# Side-chain changes in a minibinder against a YceI-like protein

The binder covers a patch of strands, loops and a helix on a lipid/polyisoprenoid-binding YceI-like domain-containing protein from Betaproteobacteria. This surface mixes nonpolar methionine, valine and tryptophan side chains with polar and charged ones, several of them acidic.

Target sequence: MKRTSLLLAAALLAAAPAFAASQKIDTSKSFIRFVSKQMNVPVEGKFKKFEGNVDFDPKKPEAAKAEFEVELGSIDMGSPEGETEAVRPLWFNTAQFPKAKFVAATVKAAGPNKYEAAGALTIKGISQNITTSFTLNDASGTRTVEGTFTLKRLQFKIGEKQWADTETVADDVLVKYRFVLPL

Starting minibinder, 91 residues: MSSKEERKKKLNEFLKKLFKELIEAHPEKAEEIKKLVEELMKMSDEEIIKNIFDVLVAILKFEKSKEDAKELLKKFDEAMKKIEKLKKEEQ

Predicted complex (target, then binder):
């Protein structure tokens, strides 16, 4: 356990009011997918297990709160060999770091039904700020949030040593997501 | 010999050369390397492209040094580019 974690947890609890409007995403209608180029061949994958809690009012985007966690071992790339490698120490190292976490810090309007979020993404114990653009679509009693962002895998030490050559595996990874919320 | 058979013959010749180089570098892994090459020689060039990550994983399990792995992957990439160019010239 990291030292001083109890003091930090207590401070966060004291500063964070209860969010009665926070909603859990409907993971059965949601997805997190990615595209990695490997020797210029796009390889798609997805994560089958993830959670998210969102408090978002389109009329007050700056007040939004959102947290997402992804079980990295739930990776599905359509291949047992690739999935086995992806969880090993040179890649995600899920034995030590089983989850990725995103915590939104800011959200702002960027056009009709369009927004921009920035926040901290933590993978493999390394945190990086990312910015993502997303759109809303409210229909049939649900809110669908869709967006993308690009991350640089080597900033998280994903694919080290022989895998670090960006001409073999691109540094950029495109992440695509859809999150469905009840209205 | 069809153009598709000629492309596969050239790819197989490259795979055999790569196999020899890998065994010379890692003689203790000769049996594993032989199995890899036999499996790659059974795949079409289209199958190799569709499964490129698995192919890279299989190739790179034998080379742990960044420098040696880079050289090996460069040779593999050059072979795949030659195959793709030959496919385009058939159009």
């Amino acid at each position: 356990m990291k030292r001083t974690s109890l003091l930090l947890a207590a401070a966060l609890l004291a500063a964070a009011p209860a969010f009665a409007a926070s909603q859990k995403i409907d993971t059965s209608k949601s997805f997190i997918r990615f595209v990695s180029k490997q020797m210029n061949v796009p390889v798609e994958g997805k994560f089958k297990k993830f959670e998210g809690n969102v408090d978002f009012d389109p009329k007050k985007p700056e007040a939004a709160k959102a947290e997402f966690e992804v079980e990295l071992g739930s990776i599905d790339m359509g291949s047992p060999e690739g999935e086995t490698e992806a969880v090993r120490p040179l890649w995600f190292n899920t034995a030590q770091f089983p989850k990725a976490k995103f915590v939104a810090a800011t959200v702002k309007a960027a056009g009709p039904n369009k927004y921009e979020a920035a926040g901290a993404l933590t993978i493999k114990g390394i945190s990086q700020n990312i910015t993502t653009s997303f759109t809303l679509n409210d229909a049939s009693g649900t809110r669908t949030v869709e967006g993308t962002f690009t991350l640089k895998r080597l900033q998280f030490k994903i694919g080290e040593k022989q895998w670090a050559d960006t001409e073999t595996v691109a540094d950029d990874v495109l992440v695509k997501y859809r999150f469905v919320l009840p209205l | 010999m069809s153009s598709k058979e000629e492309r596969k013959k050239k790819l197989n010749e490259f795979l055999k050369k790569l196999f020899k180089e890998l065994i010379e570098a890692h003689p203790e892994k000769a049996e594993e390397i032989k199995k890899l090459v036999e499996e790659l020689m059974k795949m079409s060039d289209e199958e190799i492209i569709k499964n490129i990550f698995d192919v890279l994983v299989a190739i790179l399990k034998f080379e742990k040094s960044k420098e040696d792995a880079k050289e090996l992957l460069k040779k593999f990439d050059e072979a795949m580019k030659k195959i793709e160019k030959l496919k385009k010239e058939e159009q």

Every structure and outcome here is computed, so each is a plausible estimate and none is a measurement.

The binder meets the target with its third and fourth helices, which are joined by a loop. Each trial makes one change to the parent sequence, meaning the best design up to that point.

## Val57Thr

Would the Val57Thr variant bind the target better or worse than the parent sequence?

Result: Worse, according to the prediction. Val57, in the binder's third helix, rests against target Glu85 and Trp163. Threonine has a similar shape but trades a methyl for a hydroxyl, which may suit the tryptophan ring poorly. The variant cannot be placed reliably on the target, so its contacts are unknown.

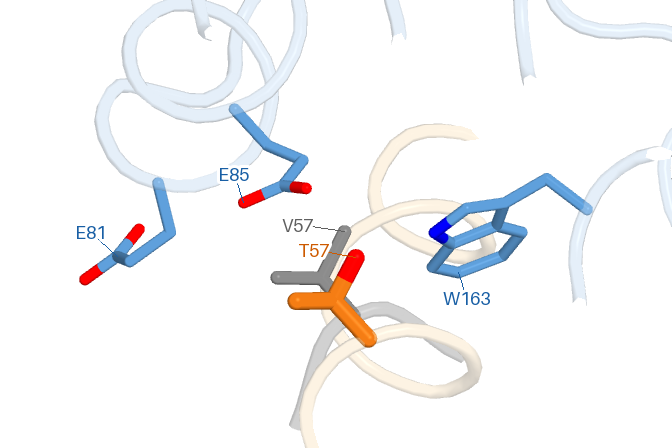
Val57Thr with target Glu81, Glu85 and Trp163, showing the old side chain in gray, the new in orange and the target residues in blue. In every panel, a dashed line is a polar contact in that particular model; the text follows the consensus of the predictions, so the two can differ.

## Glu63Ile

How does Glu63Ile rate as a change to binding?

Result: Beneficial, as modelled, and it is carried forward. Position 63 lies in the binder's connecting loop, where both glutamate and isoleucine only graze target Gln162. The contacts do not explain the gain, though shedding a negative charge near a partly acidic surface may help.

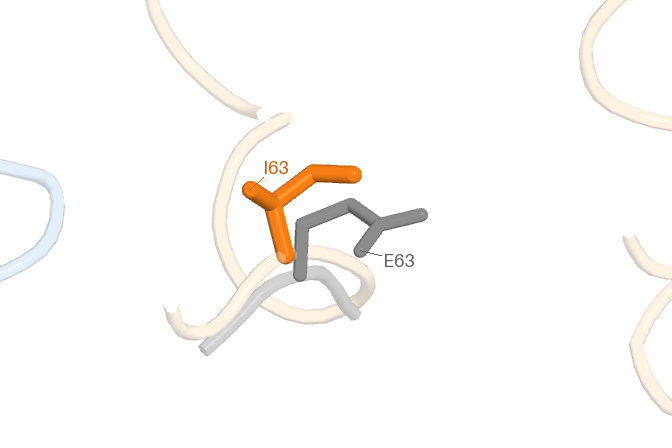
Glu63Ile, with no target residue near enough to be drawn.

## Asp54Glu

Is Asp54Glu an upgrade over the parent sequence for binding?

Result: No, it is predicted to be a sideways move, and aspartate stays. In the binder's third helix, Asp54 hydrogen-bonds to target Ser79 and to the backbone of Glu81 and Gly82. The longer glutamate loses these bonds and lies against the similarly charged target Glu81, while binder Leu56 loses contact with target Thr168. Why these losses carry no clear cost is not evident.

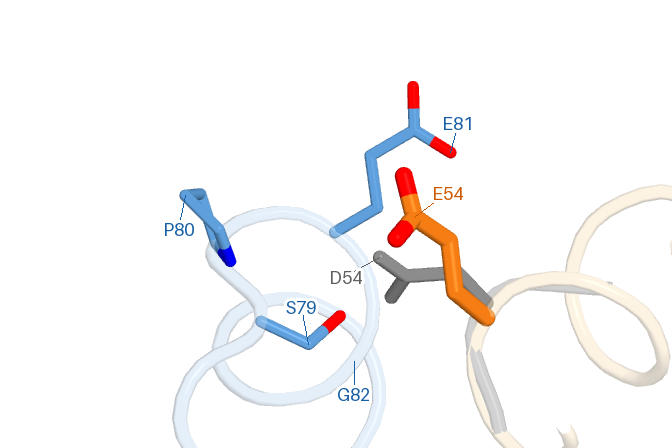
Asp54Glu beside target Ser79, Pro80, Glu81 and Gly82.

## Ile49Lys

Is the Ile49Lys variant predicted to bind the target more strongly?

Result: Yes, it is expected to bind more strongly, and it becomes the parent sequence. Both side chains at this third-helix position lean on target Val41. Lysine may preserve that contact through its carbon chain while offering a charged tip to water, but no new contact accounts for the gain.

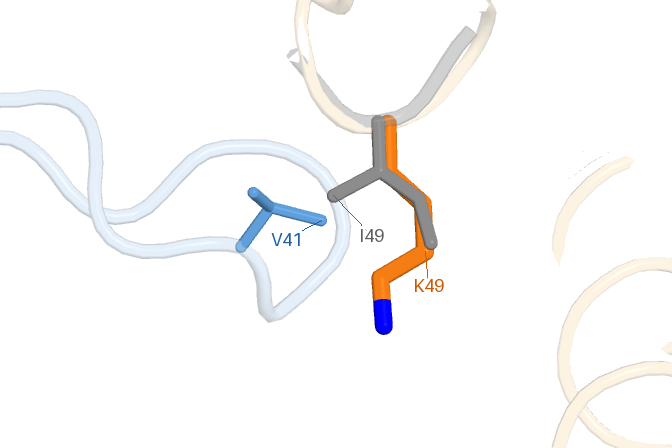
Ile49Lys next to target Val41.

## Lys64His

Would the Lys64His variant bind better or worse than the parent sequence?

Result: Better, by prediction, so histidine is kept. Either residue at this binder loop position only brushes target Lys161 and Gln162. Elsewhere, binder Phe53 gains a contact with target Ser79, so the benefit may come indirectly from how the binder settles.

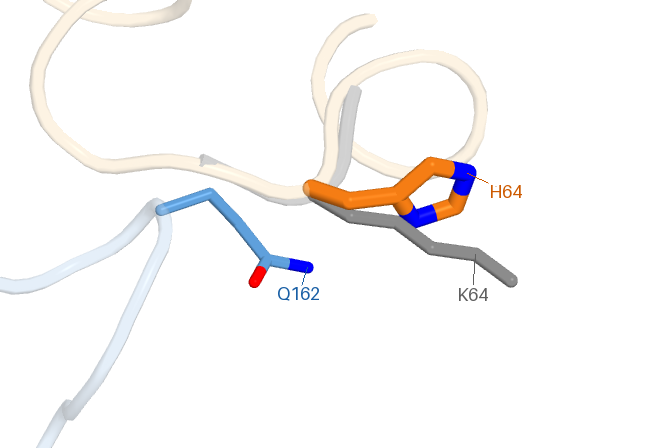
Lys64His near target Gln162.

## Ile52Leu

How does Ile52Leu rate for binding?

Result: Harmful, the prediction suggests. Ile52, in the binder's third helix, touches target Gln38, Met39 and Val41, and leucine gives up Met39. Binder Phe76 picks up that methionine, but binder Phe53, Leu56 and Leu73 lose target Ser79, Thr168 and Met39, respectively. Moving the branch point of one side chain seems to disturb the fit well beyond it.

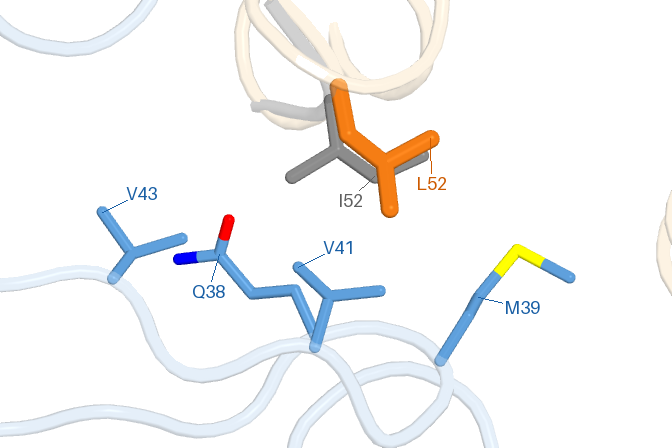
Ile52Leu among target Gln38, Met39, Val41 and Val43.

## Ile63Asn

Is Ile63Asn an upgrade for binding?

Result: No, it is a large predicted downgrade. In the current parent sequence, the backbone of binder Ile63 hydrogen-bonds to target Gln162, whereas the variant has no dependable placement. Asparagine could make the same backbone bond in principle. Since glutamate also ranks below isoleucine, a nonpolar side chain may help this loop hold a suitable shape.

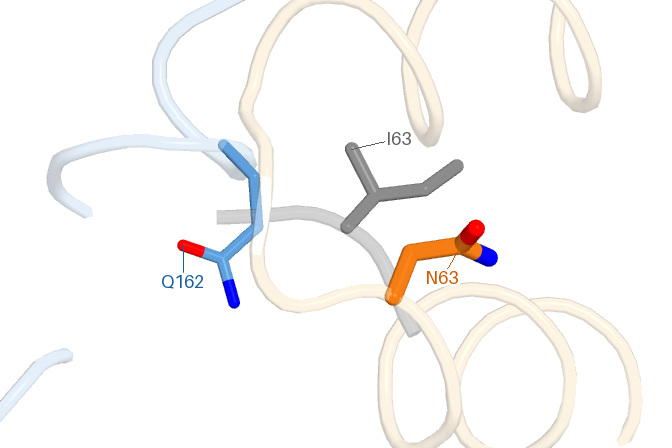
Ile63Asn beside target Gln162.

## Ser65Leu

Is the Ser65Leu variant predicted to bind more strongly?

Result: No, its predicted binding is far weaker. Ser65, in the binder's loop, makes only glancing contact with target Lys161 and Gln162, and the variant's position on the target is uncertain. Serine often stabilizes the start of a helix, a role that bulky, nonpolar leucine would probably fill poorly just ahead of the fourth helix.

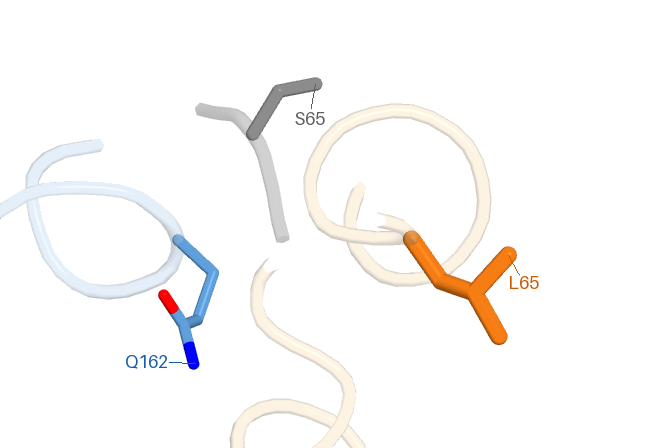
Ser65Leu near target Gln162, with the variant overlaid on the parent's pose.

## Ser65Asp

Would Ser65Asp make the binder bind better or worse?

Result: Far worse, as computed. Binder Ser65 hardly reaches target Lys161 and Gln162, and no trustworthy arrangement emerges with aspartate. Aspartate is polar and also suits helix starts, so those properties alone seem insufficient. Both replacements are consistent with a need for a small, uncharged residue in this loop position.

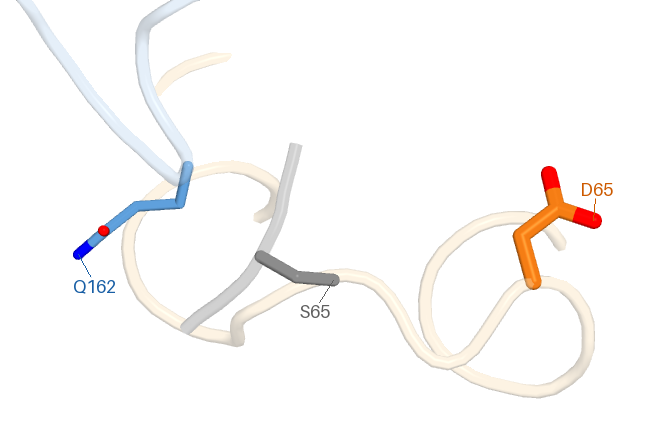
Ser65Asp near target Gln162, with the variant superimposed on the parent's pose.

## Lys70Glu

How does Lys70Glu rate as a change to binding?

Result: Harmful, in the modelled complex. Lys70, in the binder's fourth helix, lies against target Asp165. Glutamate keeps the contact but brings two negative charges together, probably turning an attraction into a repulsion.

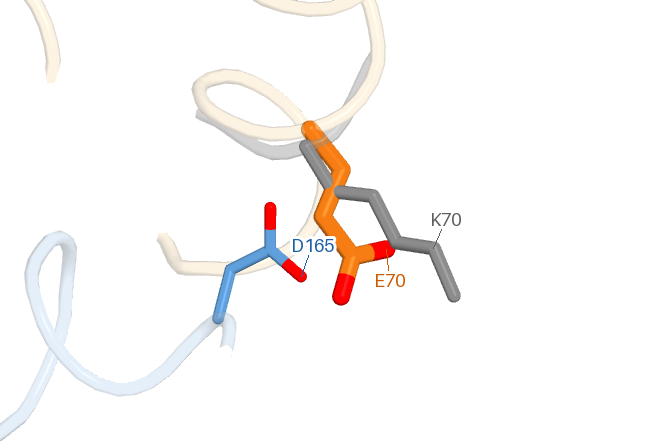
Lys70Glu opposite target Asp165.

## Leu56Ile

Is Leu56Ile an upgrade over the parent sequence for binding?

Result: No, the prediction is a steep downgrade. From the binder's third helix, Leu56 reaches target Met39, Trp163 and Thr168. Isoleucine keeps the first two but exchanges Thr168 for Gln38. Binder Ile52 meanwhile loses target Gln38, and binder Phe76 gains target Met39. The two side chains are equal in size, so shape is the likely cause, with isoleucine branching closer to the backbone.

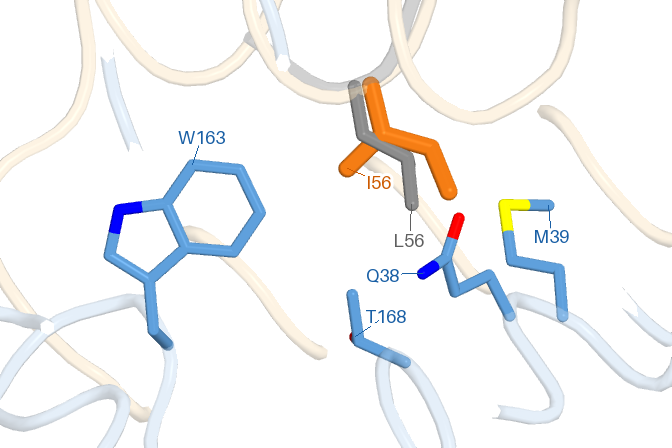
Leu56Ile among target Gln38, Met39, Trp163 and Thr168.

## Asp54Thr

Is the Asp54Thr variant expected to bind more strongly?

Result: No, it is expected to bind more weakly. Threonine retains the hydrogen bond from the third helix to target Ser79 but loses those to the backbone of Glu81 and Gly82. Binder Phe53 and Val57 also part from target Ser79 and Glu81, respectively. Since glutamate loses all these hydrogen bonds without a clear penalty, negative charge may matter more, as it suits the exposed backbone amides at the start of a target helix.

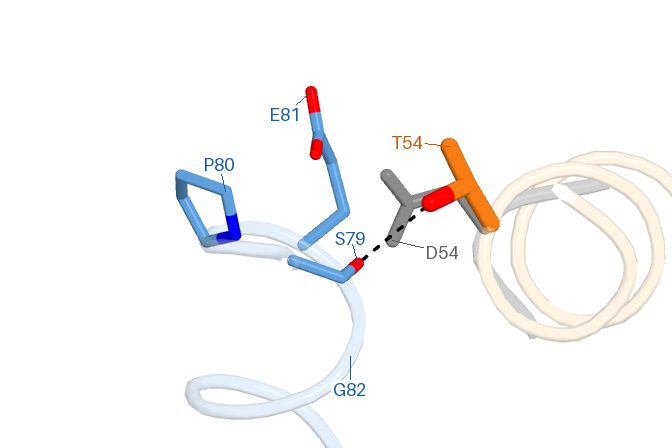
Asp54Thr beside target Ser79, Pro80, Glu81 and Gly82.

## Lys66Arg

Would the Lys66Arg variant bind better or worse than the parent sequence?

Result: Much worse, according to the prediction. Lys66, early in the binder's fourth helix, contacts target Ala164 and Asp165. Arginine keeps only Ala164, and binder Phe53 loses target Ser79. Positive charge alone is apparently not enough, and arginine's broader tip may fit this target loop poorly.

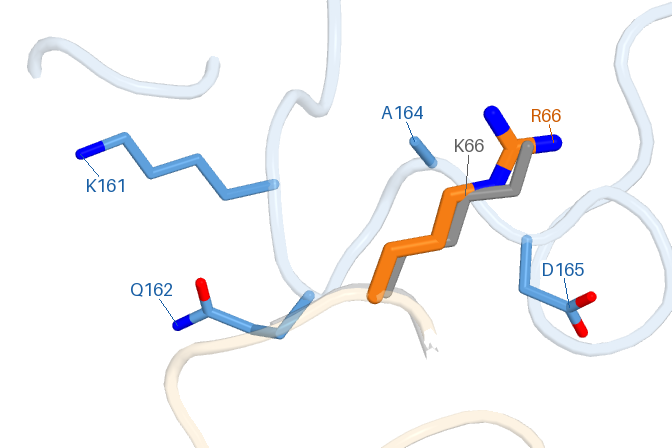
Lys66Arg with target Lys161, Gln162, Ala164 and Asp165.

## Lys66Glu

How does Lys66Glu rate for binding?

Result: Harmful, as computed. Glutamate leaves target Ala164 and Asp165 for Lys161. Binder Ile52, Phe53 and Leu56 lose target Gln38, Ser79 and Thr168, respectively, while binder Phe76 gains target Met39. The new, oppositely charged neighbor does not seem to compensate. Both replacements of Lys66 lose target Asp165, which suggests that this contact matters.

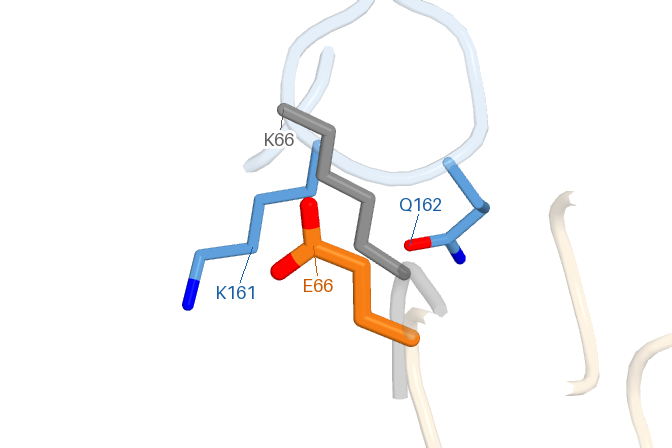
Lys66Glu with target Lys161 and Gln162, the parent binder overlaid on the variant's pose.

## Lys70Ile

Is Lys70Ile an upgrade for binding?

Result: No, it is a predicted downgrade. Isoleucine still touches target Asp165 from the fourth helix but cannot complement its charge. Binder Lys66 also loses that aspartate, and binder Leu73 loses target Met39. Together with the glutamate trial, this points to a preference for positive charge at position 70.

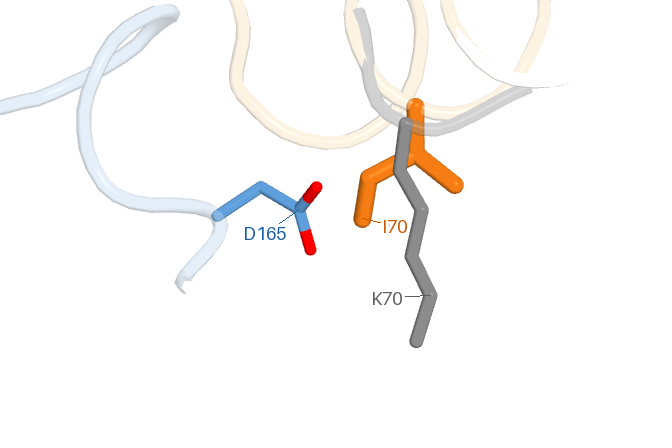
Lys70Ile next to target Asp165.

## Ile49Lys/Glu63Ile/Lys64His

The best design overall carries Ile49Lys/Glu63Ile/Lys64His. It is predicted to bind far better than the starting design, and its interface is modelled with confidence.

Final sequence: MSSKEERKKKLNEFLKKLFKELIEAHPEKAEEIKKLVEELMKMSDEEIKKNIFDVLVAILKFIHSKEDAKELLKKFDEAMKKIEKLKKEEQ

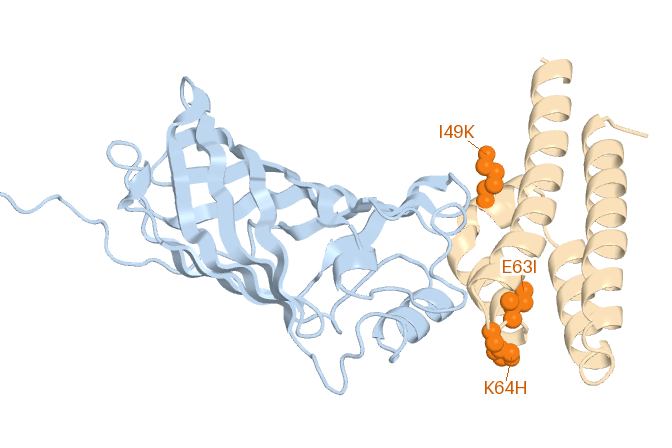
The whole final complex, with the target in pale blue, the binder in pale orange and the Ile49Lys/Glu63Ile/Lys64His side chains as orange spheres.

## What does this target want from a binder?

The predictions favor a closely fitted nonpolar face on the binder's third helix. Binder Ile52, Leu56, Val57 and Leu60 together cover target Met39, Val41 and Trp163, while binder Phe53 reaches target Met77, Trp91 and Trp163. Phe53 and Leu60 are not varied, but even close substitutes at 52, 56 and 57 rank lower.

Around this face, the predictions favor an acidic residue at binder position 54, near target Ser79, and lysines at 66 and 70, facing target Asp165. They also prefer lysine to isoleucine at 49. The binder's loop matters despite its sparse contacts, and does best with isoleucine at 63, histidine at 64 and serine at 65.

The changes to avoid, on this computed evidence, are altered branching or added polarity at 52, 56 and 57, loss of the negative charge at 54, polar residues at 63, bulk or charge at 65, and replacement of either lysine facing target Asp165, even by arginine at 66.